The target is dual specificity protein phosphatase 1B from Arabidopsis thaliana.

Target sequence: MEKVVDLFGVGEANSQKLLEGGKDLSEIQQGLFIGSVAEANNKDFLKSSNITHVLTVAVALAPPYPDDFVYKVIEVVDRSETDLTVYFDECYSFIDQAIQSGGGVLVHCFMGMSRSVTIVVAYLMKKHGMGFSKAMELVRSRRHQAYPNPGFISQLQQFEKSIQGNA

Starting binder: LKKFKEKFLKFLAKNGGKLNPKKVQKAVIVAALKYIKENGILNEQTADEVYLRFLKLGQKFLKEVKKKGPSQPEEIEKELTKALKKQ

A model of the two together, with the target as the first chain:
Amino acid sequence: MEKVVDLFGVGEANSQKLLEGGKDLSEIQQGLFIGSVAEANNKDFLKSSNITHVLTVAVALAPPYPDDFVYKVIEVVDRSETDLTVYFDECYSFIDQAIQSGGGVLVHCFMGMSRSVTIVVAYLMKKHGMGFSKAMELVRSRRHQAYPNPGFISQLQQFEKSIQGNA
Amino acid sequence: LKKFKEKFLKFLAKNGGKLNPKKVQKAVIVAALKYIKENGILNEQTADEVYLRFLKLGQKFLKEVKKKGPSQPEEIEKELTKALKKQ
């Protein structure tokens, strides 16, 4: 079990309670999870959820458990100007391989509201042939705080057109 | 922010010379999450910025602790307080 050092002098139990109060893990479909940095830093919780792979979509969040999980790190900030579309294919492959192997994948950023949601919506659109609105509705039905920034919304709508043009 | 600095300094003093970048990262994550919750921050970009500011501060303090080589909590706390004043 991961020990959390008491950063505010309130004791180890209170520090653990703060991290456990952030148990904000959403299973969007079997084996596909969105969460925050709090879930990504709770090894036992991730293992109990059958998570085997972790996709981090944030800057300055190094893998905390490299011996326990397979990691992919996309170092990007949450700004409308950030181009996530260049990462859609590699993230798709990472997510799909984790699920196909019988494991689970956590896709996370700092709060699990924008960068991670964008990557998961793109996966659903490509994997299942969902339009943007349907994929976004699915994610929001399981994770109500899912609110990608406006630039990411535009990128997903652009991605939708790209997928439909190939059909 | 001043309360975070004081508590973070005490954390670093307790963990002294055994600190590494990963332990600092985890401590900063916890501190940032508490700050975000206490201040009602609901925006991902703002929360990310809080974390990055706290991490930069924590890494700066870790660098000062390693550079000086303090071994006792009181000495570590003194050195980190001194480094904080230079910001």

All structures and binding effects described here are computed predictions, not measurements.

The first swap, K7L, replaces a helix 1 lysine that rests on target Phe8. Benchmarked against the starting design, the variant ranks about equally for predicted binding, so the start remains the incumbent. The leucine touches target Leu7 as well as Phe8, but binder Gln25 loses packing against target Leu61 and Ala62, possibly offsetting the gain.

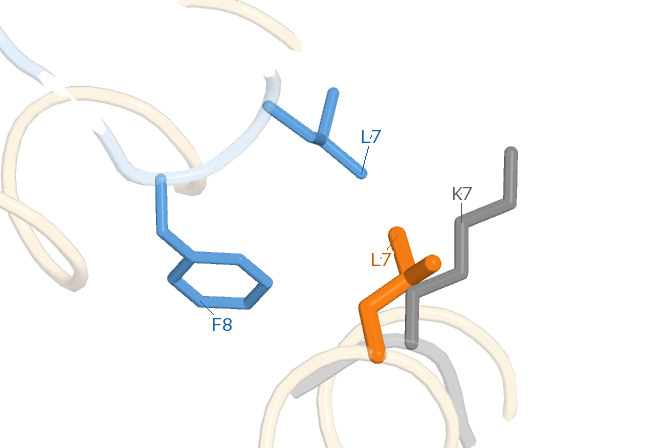
K7L beside target Leu7 and Phe8, with the old side chain gray, the new one orange and target residues blue. The close-ups each come from a single predicted structure, whose polar contacts are dashed; a bond that most other predictions lack is treated as absent in the text.

E44W replaces a helix 3 glutamate that hydrogen-bonds to the target backbone from Phe110 to Met113 and forms a salt bridge with target Arg115. The variant is predicted to bind about as well as the incumbent, which stays. Tryptophan lies against target Met111 and Met113, so nonpolar contact may compensate for the lost polar bonds.

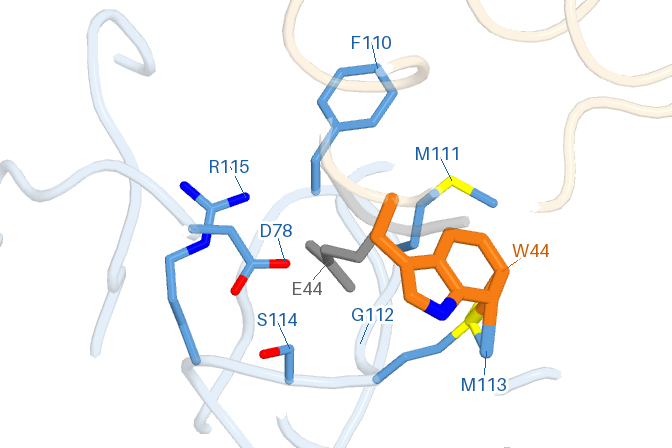
E44W with target Asp78 and Phe110 through Arg115.

I36M and E44M alter the same glutamate and a helix 2 isoleucine touching target Phe110. Predicted affinity is roughly unchanged, and neither swap is kept. Binder Met36 still meets target Phe110, while binder Met44 contacts target Asp78, Met111 and Met113, again apparently trading polar bonds for packing.

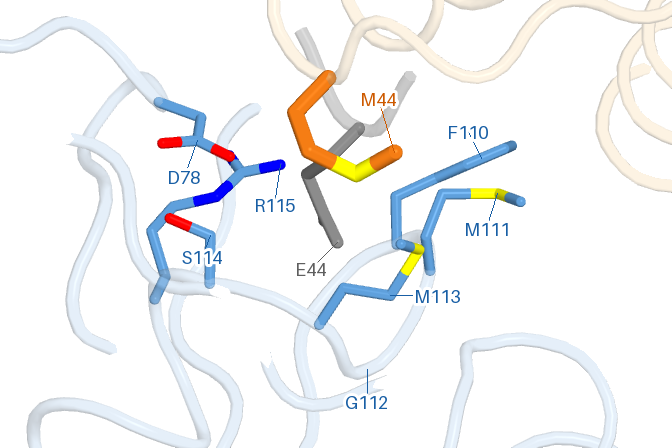
E44M with target Asp78 and Phe110 through Arg115.

F8L changes the binder's own Phe8, a helix 1 residue with no stable target contact. Against the incumbent, this variant ranks higher for predicted binding and takes its place. The leucine only grazes target Phe8, while binder Phe11 gains contact with target Val4. The benefit may be indirect, with a smaller side chain letting helix 1 settle against the target's N-terminal segment.

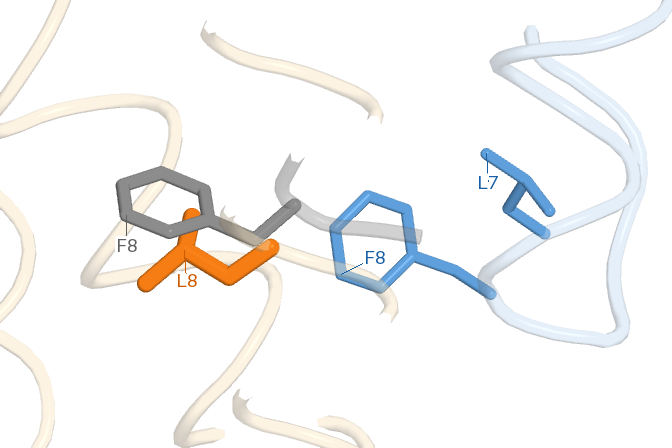
F8L near target Leu7 and Phe8.

The next variant combines K7H, F11Y, K14M and A47K. Binder Lys7 touches target Leu7 and Phe8, binder Phe11 target Val4, and binder Ala47 target Met111; binder Lys14 has no regular partner. It is modelled as a far worse binder than the incumbent and is dropped. Binder His7 adds hydrogen bonds to the target backbone, but binder Lys26, Lys34 and Ile36 lose contacts. Binder Lys47 puts a charge against nonpolar target Phe110 and Met111, a plausible cost, though no swap is isolated.

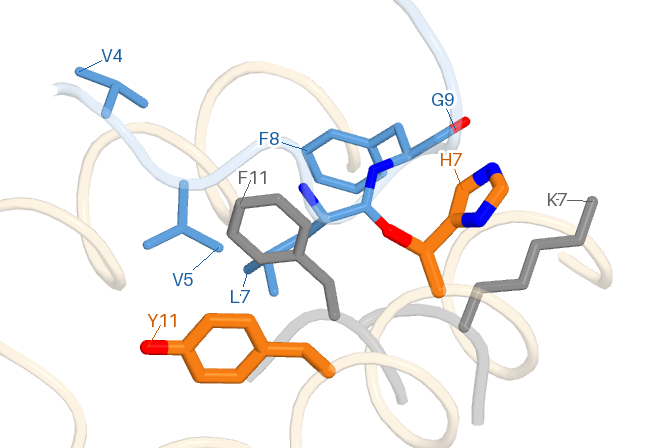
K7H and F11Y with target Val4, Val5, Leu7 and Phe8.

K3E in helix 1 and V28A in helix 2 replace residues that make no lasting target contact. The result is a slight gain in predicted affinity, and both are carried forward. Binder Glu3 stays off the interface and Ala28 brushes target Phe8, while binder Ala27 and Ala32 gain target Phe8 and Phe110, respectively. Less bulk may let helix 2 sit closer, although other contacts are lost and either swap could be responsible.

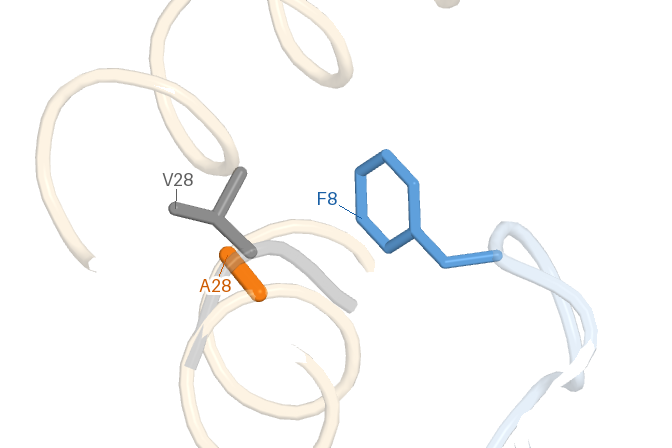
V28A beside target Phe8.

V30K, K34A, L42F and Q45E come together. In helix 2, binder Val30 touches target Ser15 and Leu19, and binder Lys34 target Val10; binder Leu42 and Gln45 only skim the target. The variant ranks level with the incumbent for predicted binding and is set aside. The pose shifts, binder Glu45 forms a salt bridge with target Arg79, and binder positions 30 and 34 disengage. Binder Glu44 also nears the like-charged target Asp78, which may counter the new bridge.

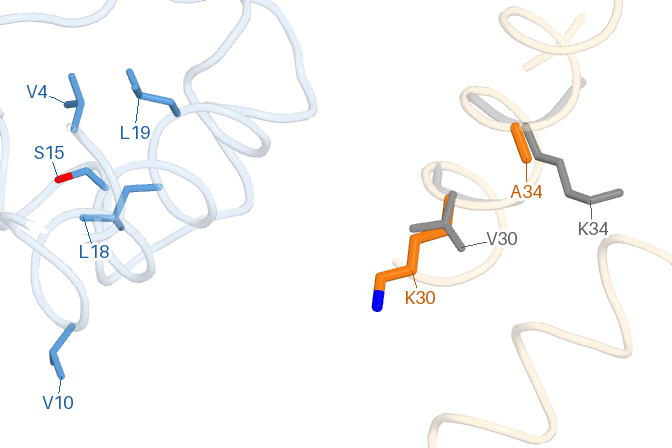
V30K and K34A with target Val10, Ser15 and Leu19.

F11Y and V30K change binder Phe11, now against target Val5, Asp6 and Leu7, along with the same valine. The variant is expected to be about as good a binder as the incumbent, which holds. Binder Tyr11 and Lys30 both reach target Phe8, but binder Ala27 and Phe54 leave it, suggesting that contact is merely redistributed.

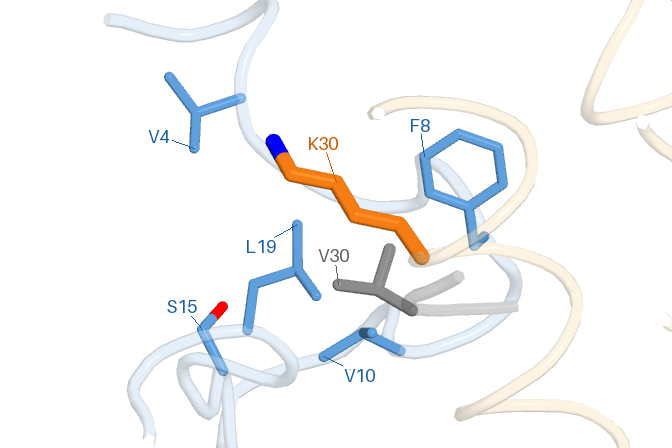
V30K with target Phe8, Ser15 and Leu19.

K7F, replacing a lysine that now grazes target Gly9, is paired with V30K. Predicted affinity stays near parity, and the incumbent remains. In a shifted pose, neither new side chain finds a consistent partner. Binder Leu33 gains target Phe110 as binder Ala32 loses it, perhaps an even exchange.

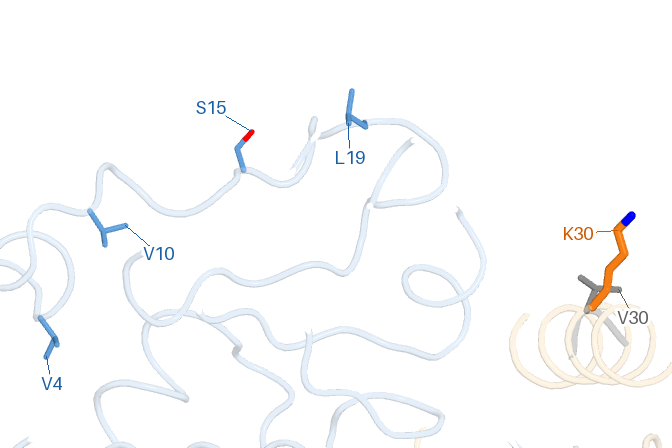
V30K with target Val4, Val10, Ser15 and Leu19.

F11Y, V30K and K34A, all at residues touching the target's N-terminal region, are joined by P73A in helix 4, off the interface. Benchmarked against the incumbent, this variant ranks higher for predicted binding, and all four swaps are kept. The binder repositions, with Tyr11 resting on target Phe8 and binder Lys30 and Ala34 lightly touching that ring. Since F11Y with V30K only tied, K34A, P73A or both appear necessary in this combination. The contacts do not explain the gain.

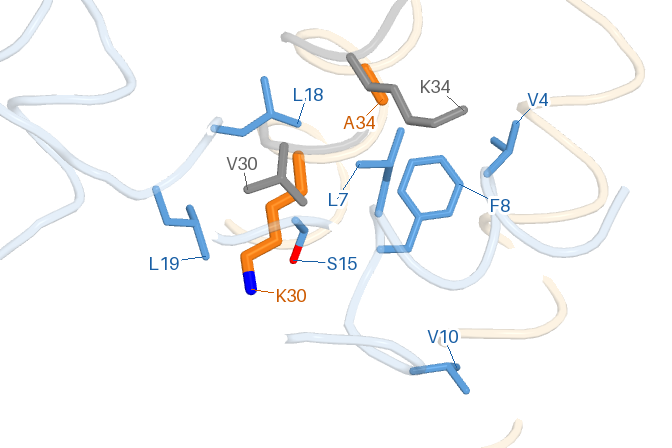
V30K and K34A with target Leu7, Phe8, Val10, Ser15 and Leu19.

K7M, I29N, I36F and E44Y span three helices. Binder Lys7 now touches target Val4, Val5 and Phe8, binder Ile29 covers target Val37 and Leu61, and binder Ile36 and Glu44 hold the target's Phe110 loop. The variant is predicted to bind far worse than the incumbent and is discarded. Binder Asn29 loses target Leu61, Ala47 leaves the loop, and Tyr44 exchanges the glutamate's polar bonds for a hydrogen bond to the backbone of target Tyr147. Position 44 tolerated bulk earlier, so polar asparagine on a hydrophobic patch is a reasonable suspect, though unproven.

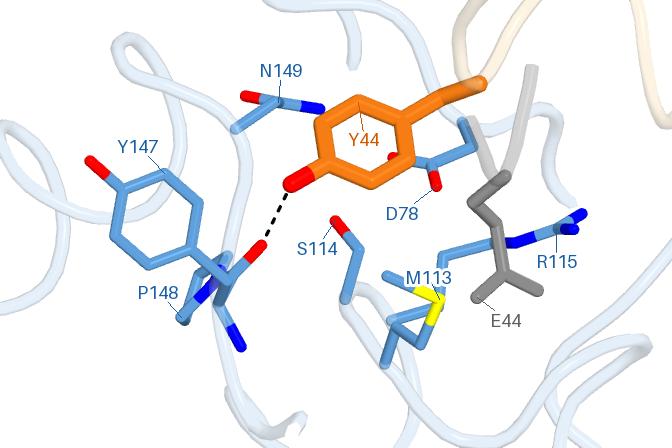
E44Y with target Asp78, Met113, Arg115 and Tyr147 through Asn149.

K7F alone replaces the lysine lying against target Val4, Val5 and Phe8. Predicted affinity is essentially level, so the lysine stays. The phenylalanine meets target Val5 and Val10, while binder Ala31 loses target Phe8. One set of nonpolar contacts seems to substitute for another.

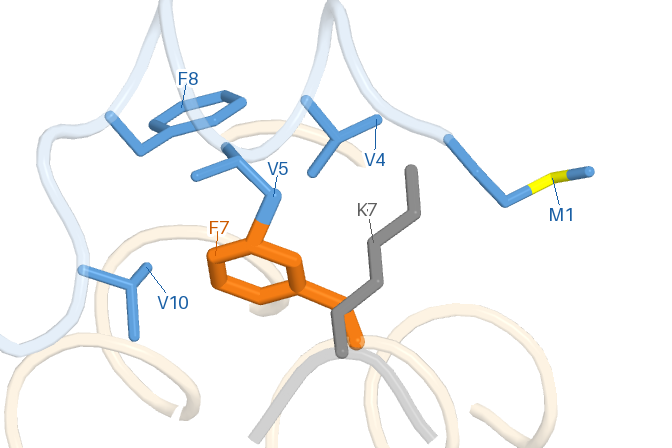
K7F with target Val4, Val5, Phe8 and Val10.

A31M lengthens a helix 2 residue that sits against target Phe8. The variant ranks about equally with the incumbent for predicted binding and is not adopted. Methionine keeps that contact and adds target Val5, but binder Ala47 loses target Phe110 and binder Glu3 approaches the like-charged target Glu2, possibly cancelling any benefit.

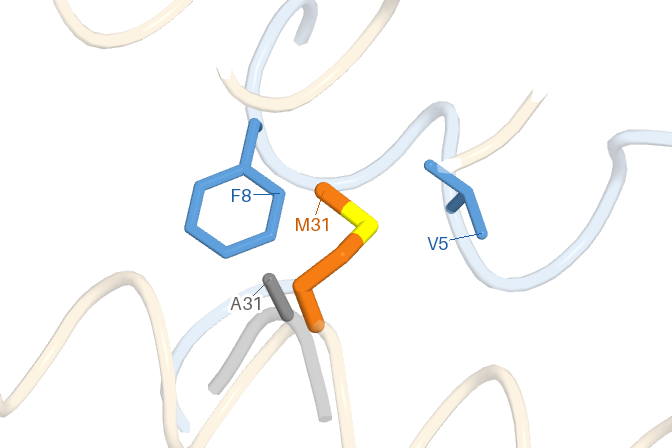
A31M with target Val5 and Phe8.

F4Y and A31R replace binder residues touching target Val4 and Phe8, respectively. The variant is modelled as about as good a binder as the incumbent, which is retained. Neither new side chain keeps a stable target contact, suggesting that the two original contacts contribute little.

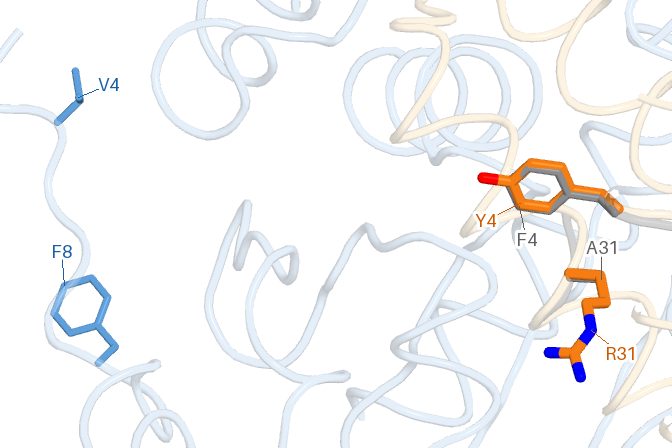
F4Y and A31R with target Val4 and Phe8.

Q25M, E44Y, D48E and Y51L each alter a polar contact. Binder Gln25 and Tyr51 hydrogen-bond to the backbones of target Ala62 and Ala60, respectively, while binder Glu44 and Asp48 pair with target Arg115. The loss in predicted affinity is large, and the incumbent stands. No reliable bound arrangement emerges, so new contacts cannot be described. Disturbing several anchors at once is the likely cause.

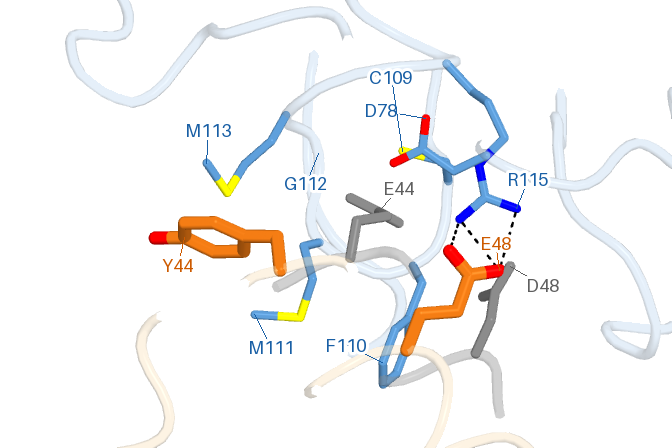
E44Y and D48E with target Asp78, Cys109 through Met113, and Arg115.

The best design of the series carries K3E, F8L, F11Y, V28A, V30K, K34A and P73A. It ranks far above the start for predicted binding, and its interface is modelled with confidence.

Final binder: LKEFKEKLLKYLAKNGGKLNPKKVQKAAIKAALAYIKENGILNEQTADEVYLRFLKLGQKFLKEVKKKGPSQAEEIEKELTKALKKQ

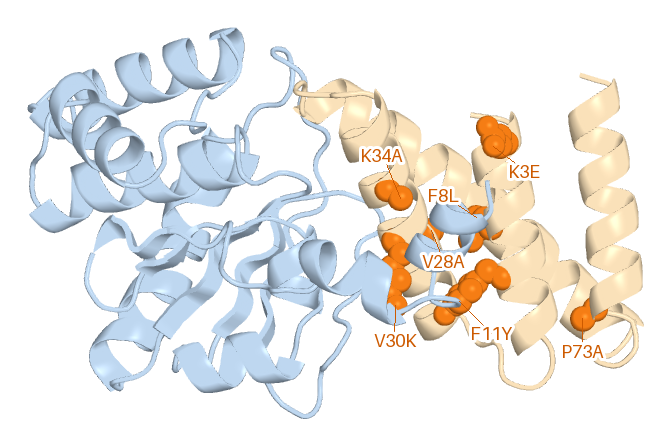
The final complex, with the target pale blue, the binder pale orange and side chains that differ from the start as orange spheres.

The predictions favor a binder whose helices 2 and 3 cover target Val37, Leu61 and Phe110 with nonpolar side chains: Ile29, Leu33 and Ile36, with small alanines at 32 and 47. Around them, binder Gln25 and Tyr51 hydrogen-bond to the target backbone, and the acidic Glu44 and Asp48 pair with target Arg115, although tryptophan or methionine is tolerated at 44. Near target Phe8, the predictions favor leucine over phenylalanine at binder position 8 and, as parts of combinations, Tyr11, Ala28, Lys30 and Ala34. Extra hydrophobic bulk at binder positions 7 or 31 brings no predicted advantage. On the evidence of combined swaps only, the changes to avoid are a polar residue at 29, a charge at 47, and replacing several polar anchors together.